A lone phenylalanine stands out at this site on coatomer subunit epsilon from Rhabditida, the only aromatic side chain among acidic, polar and aliphatic neighbours.

The target sequence, possibly one domain of the protein: MAKSGDIDMLFEVRNNFLLGAYQNSINEAQNVRLKSDEERLARDVYMYRAYIAQNKPSIALSEINASSAPPALVAVRRFAEYMANPANRSKIVEEVEAEFNGDIPNDDTVFLMSAIIYMREQNIDNALRLLHQSDSLECRAATVQCLLKLDRVDLAAKEVKKMQEIDEDSTVTQLALAWLNTALVSLC

The starting design, a 67-residue minibinder: SKEKLEALMEVNTQIYENLKKAVARRAERQGGNDEESRKKHAELQEVLDELFQESSKEIEKELEEAQ

Every structure and outcome here is computed rather than measured, with each model judged at its binding interface. The binder meets the target with two helices, and both reach that phenylalanine, F11. Each mutant is built from, and compared with, the best design so far.

## Mutant 1: positions 7, 19 and 27

The edits are A to V at position 7, L to F at 19 and A to Q at 27, all in the first helix. Binder A7 grazes target V185, binder L19 rests on target Q174 and L175, and binder A27 meets target F11. At first look, the trio seems to hurt predicted binding. No reliable pose emerges. Each replacement is larger, so crowding is plausible, but none can be singled out.

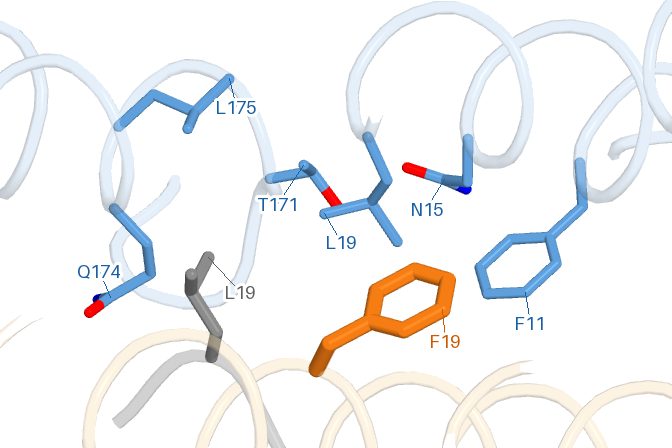
L to F at position 19 near target Q174 and L175, with the old side chain gray, the new one orange and target residues blue. The close-ups each come from a single predicted structure, whose polar contacts are dashed; a bond that most other predictions lack is treated as absent in the text.

## Mutant 2: position 19

L to I at position 19 changes only the leucine lying against target Q174 and L175. It yields a looser predicted binder, again without a trustworthy pose. Isoleucine is equally hydrophobic but branches next to the backbone, so shape probably matters here.

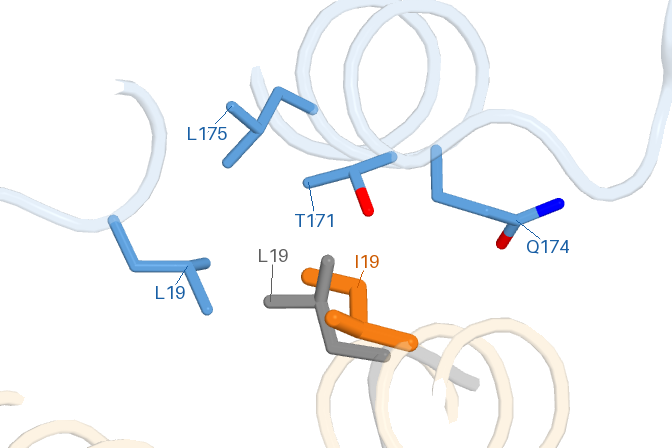
L to I at position 19, with target L19, T171, Q174 and L175.

## Mutant 3: positions 29, 30 and 40

This mutant combines R to M at position 29, Q to R at 30 and K to R at 40. Binder R29 forms a salt bridge with target D169, binder Q30 contacts target D8 and F11, and binder K40 touches target E12 and pairs with E28. The combination is predicted to weaken binding. The model cannot place the binder confidently, leaving the cause unresolved.

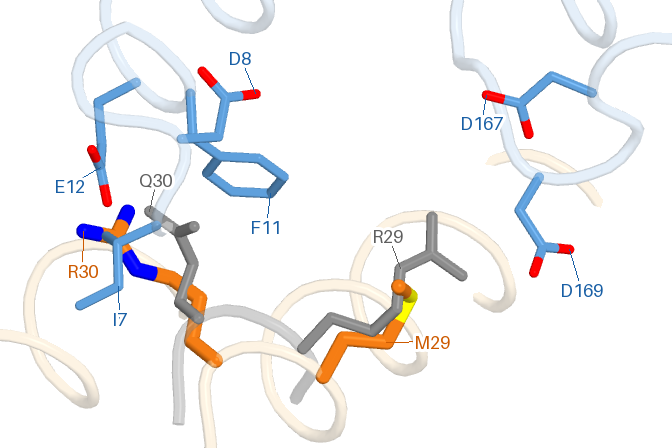
Q to R at position 30 and R to M at 29, laid onto the earlier pose, near target D8, F11 and D169.

## Mutant 4: position 18

N to R at position 18 replaces a first-helix residue that only brushes target Q174. The edit comes out as strongly enhancing predicted affinity, and is carried forward. The arginine lies against target E168 and Q174 and forms salt bridges with E168 and D169. Its length and positive charge likely suit this acidic loop, which asparagine does not reach. The pose also shifts, so other contacts may contribute.

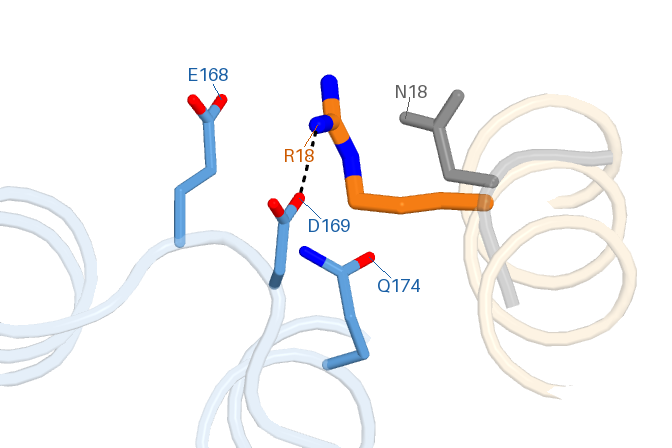
N to R at position 18, the old binder laid onto the new pose, with target E168, D169 and Q174.

## Mutant 5: position 26

Next comes R to Q at position 26. In the current pose, the arginine touches target F11, hydrogen-bonds to the D8 backbone and pairs with E12. The mutant is the stronger binder in the model and becomes the best design so far. The pose moves again, and glutamine keeps F11 while hydrogen-bonding to target N15, T171 and the D169 backbone. An amide both donates and accepts hydrogen bonds, which probably fits this spot better than a long cation.

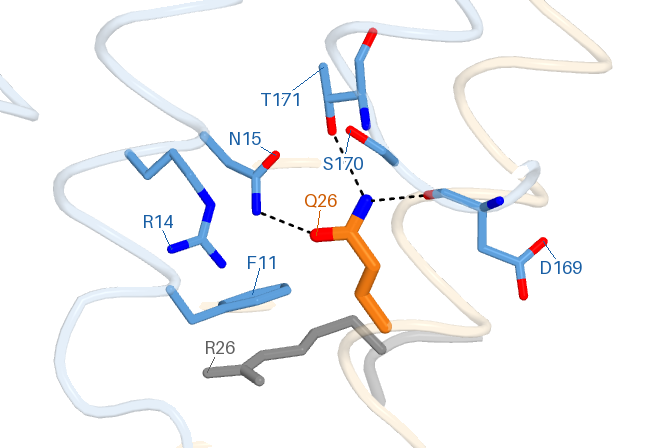
R to Q at position 26, the old binder laid onto the new pose, with target F11, N15, D169 and T171.

## Mutant 6: positions 25, 29 and 44

The edits are R to M at position 25, R to N at 29 and L to H at 44. Both arginines pair with target D169, while the leucine, in the second helix, sits on target F11, N15 and N16. Together they seem to hurt predicted binding badly. No dependable pose remains. Lost charge pairing, a more polar residue against F11, or both could be responsible.

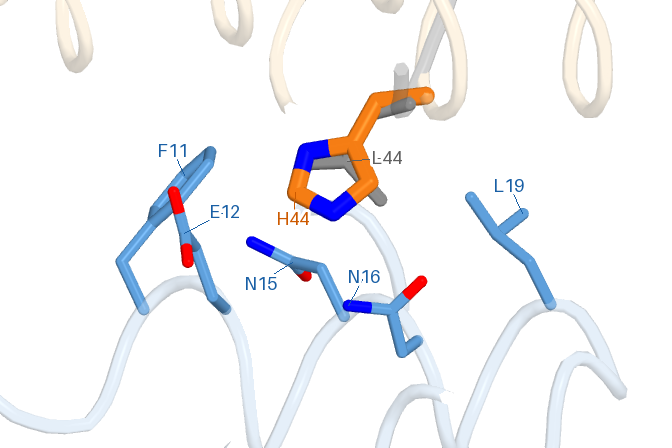
L to H at position 44, with target F11, N15 and N16.

## Mutant 7: position 23

V to L at position 23 enlarges a residue that skims target F11, N15 and T171. The result is a predicted binder about equivalent to the best design so far, which stays. Leucine settles against target N15, but binder positions 19, 27 and 48 lose some packing, perhaps cancelling the gain.

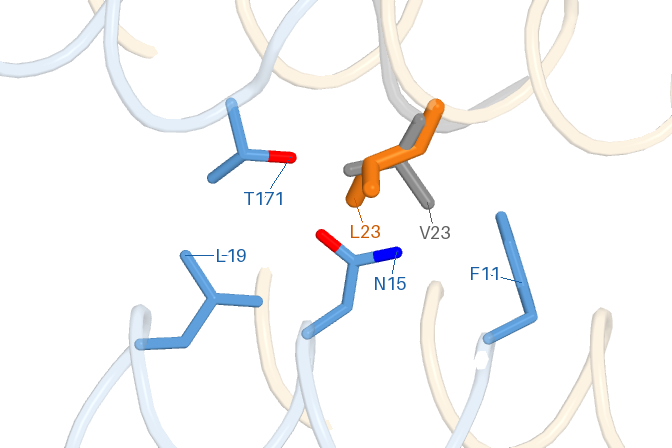
V to L at position 23, with target F11, N15 and T171.

## Mutant 8: position 47

V to T at position 47 puts a hydroxyl on a residue resting against target A21. Binding is predicted to remain essentially unchanged, and the edit is not kept. Threonine only grazes target N16, A21 and N24, suggesting that valine's packing contributes little.

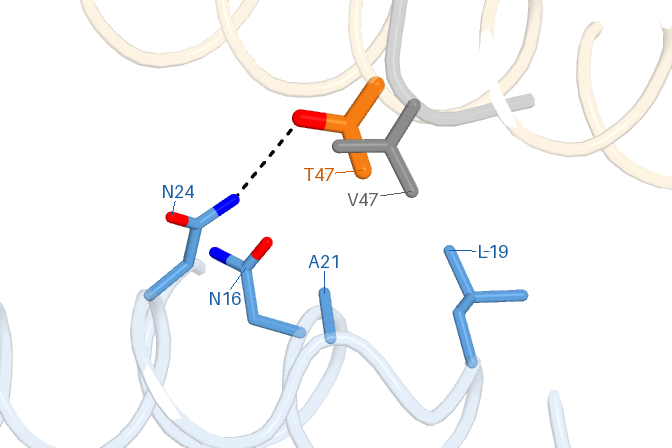
V to T at position 47, with target N16, A21 and N24.

## Mutant 9: position 40

K to D at position 40 reverses the charge of a residue that touches target E12 and pairs with E28. The edit roughly preserves predicted affinity and is set aside. Aspartate still meets E12, but now sits near the like charge of E28. The original salt bridge may be worth little, or new pairing of binder R18 with target E168 may compensate.

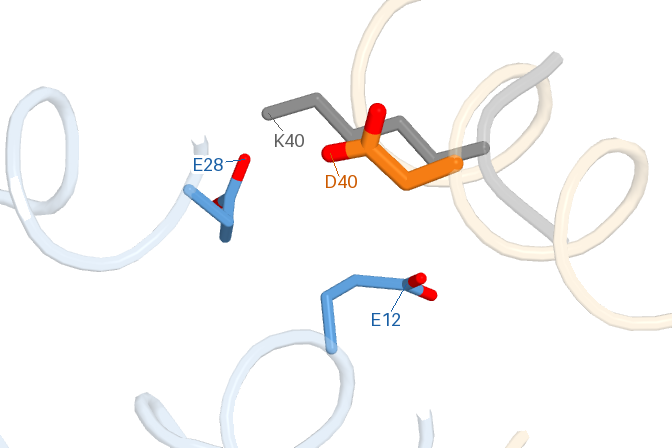
K to D at position 40, with target E12 and E28.

## Mutant 10: position 48

L to S at position 48 changes a second-helix residue lying against target L19. This mutant is by far the weaker binder in the prediction. Serine hardly reaches that leucine. Being small and polar, it probably leaves an important hydrophobic surface poorly covered.

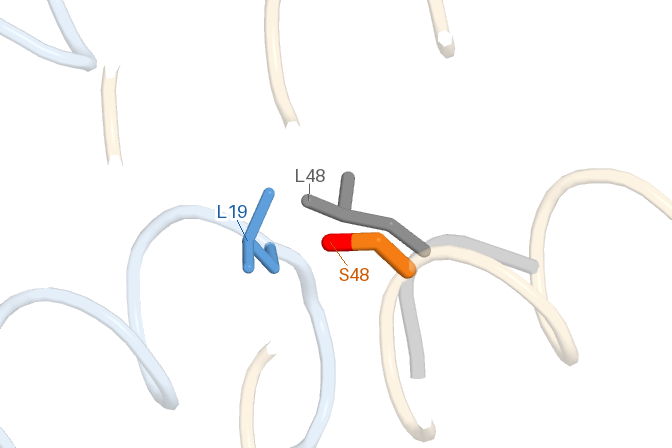
L to S at position 48, with target L19.

## Mutant 11: position 29

R to K at position 29 alters one of the binder's salt-bridge partners for target D169. The swap seems neutral for predicted binding, so arginine stays. Lysine makes the same bridge, suggesting that either cation serves.

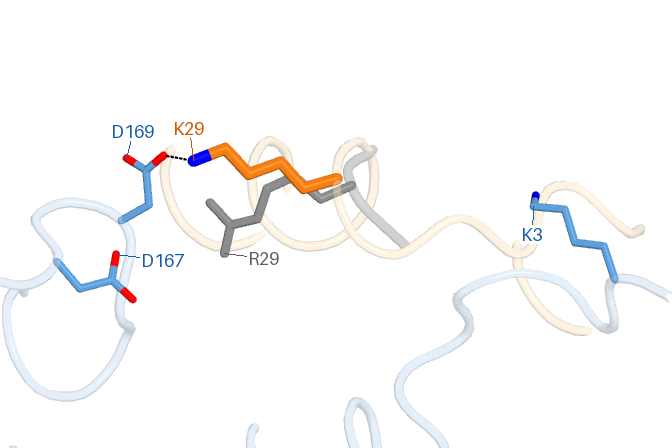
R to K at position 29, with target D167 and D169.

## Mutant 12: position 41

H to W at position 41 enlarges a second-helix ring that now contacts target F11. It gives a looser binder in the model. Tryptophan finds no stable contact with the target, and the salt bridge from binder R29 to target D169 disappears. The bigger ring may not fit where histidine does.

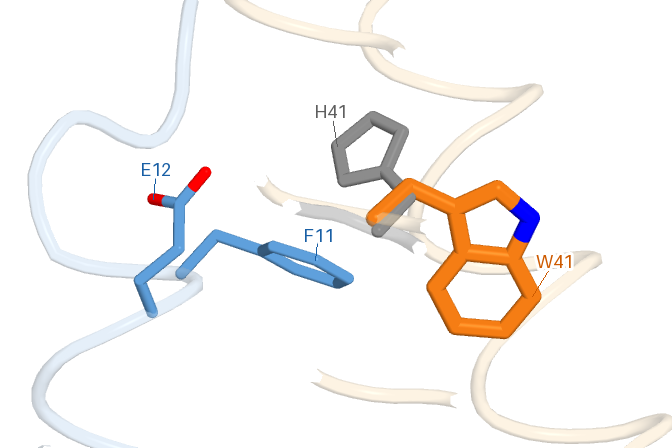
H to W at position 41, with target F11 and E12.

## Mutant 13: position 51

L to V at position 51 shortens a residue that, in this pose, only brushes target L19. It is predicted to weaken binding. Valine brushes the same leucine, while distant binder K4 loses contact with target C188. The local contacts do not explain the drop.

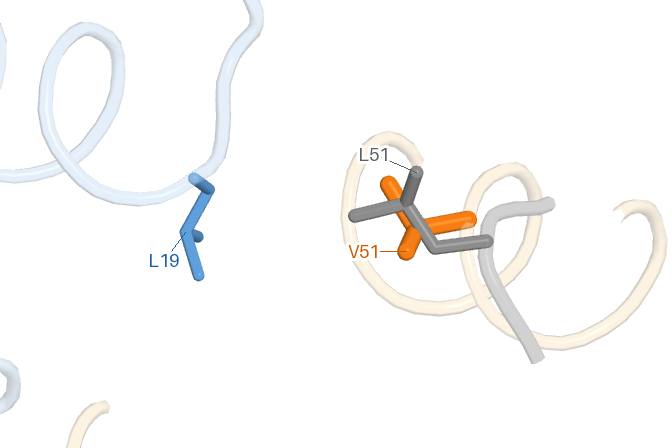
L to V at position 51, with target L19.

## Mutant 14: positions 10, 19 and 51

The edits are E to A at position 10, L to M at 19 and L to N at 51. Binder E10 has no lasting target contact, binder L19 lies on target Q174 and L175, and binder L51 grazes target L19. The set enhances predicted affinity, and all three edits are carried forward.

Alanine remains off the interface. Methionine keeps the old contacts and adds target L19 and T171, while asparagine hydrogen-bonds to the target L19 backbone. A flexible, unbranched chain may fit position 19 better than leucine, isoleucine or phenylalanine, but no edit here can take sole credit.

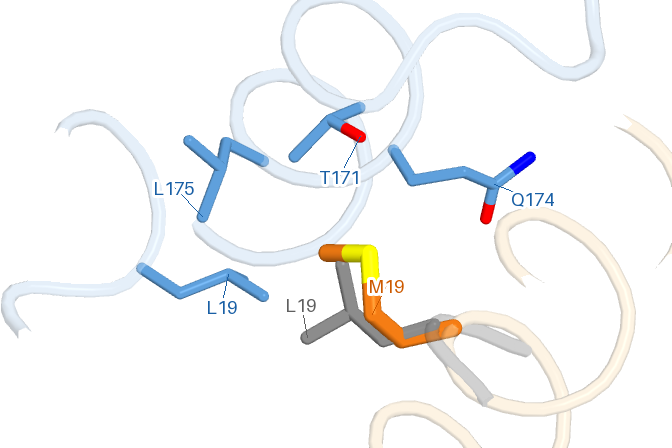
L to M at position 19, with target L19, T171, Q174 and L175.

## Mutant 15: position 11

V to L at position 11 lengthens a binder residue resting on target N181 and V185. The mutant is predicted to be neither stronger nor weaker, and valine stays. Leucine also reaches target T182, so this patch seems to have room without rewarding extra bulk.

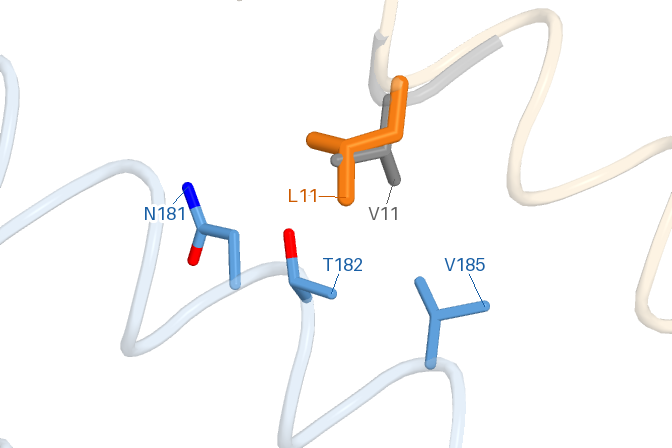
V to L at position 11, with target N181, T182 and V185.

## Mutant 16: position 30

Q to A at position 30 trims a residue lying against target F11. The edit looks neutral for predicted binding and is not adopted. Alanine still touches F11, suggesting that the amide is dispensable.

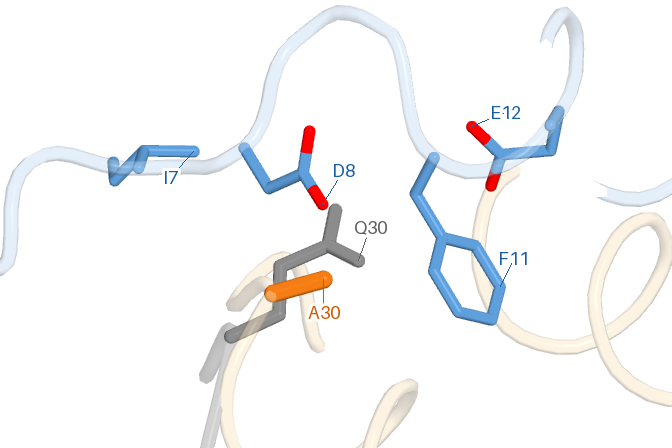
Q to A at position 30, with target D8 and F11.

## What this target wants

The best design overall is mutant 14, with A10, R18, M19, Q26 and N51. It has a confidently modelled interface and is predicted to bind far better than the start.

Its sequence: SKEKLEALMAVNTQIYERMKKAVARQAERQGGNDEESRKKHAELQEVLDENFQESSKEIEKELEEAQ

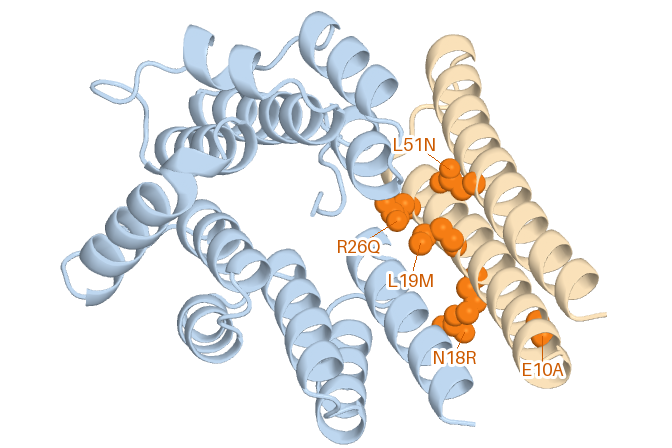
The final complex, target pale blue and binder pale orange, with side chains that differ from the start as orange spheres.

The predictions favor a long cation at binder position 18, facing the acidic loop at target E168 and D169, and an amide at 26 that bonds to target N15 and T171 beside F11. They favor leucine at binder 48 to cover target L19, and histidine over tryptophan at 41. Methionine at binder 19 and asparagine at 51 are supported only together with alanine at 10. Keeping the cations at 25 and 29 and leucine at 44 is prudent, though their losses were tested only in combination.

Binder positions 11, 23, 30, 40 and 47 tolerate the single edits tried, as does 29 with its charge retained. The predictions argue against isoleucine at 19, valine at 51, a bulky ring at 41 and, most clearly among single edits, a small polar residue at 48.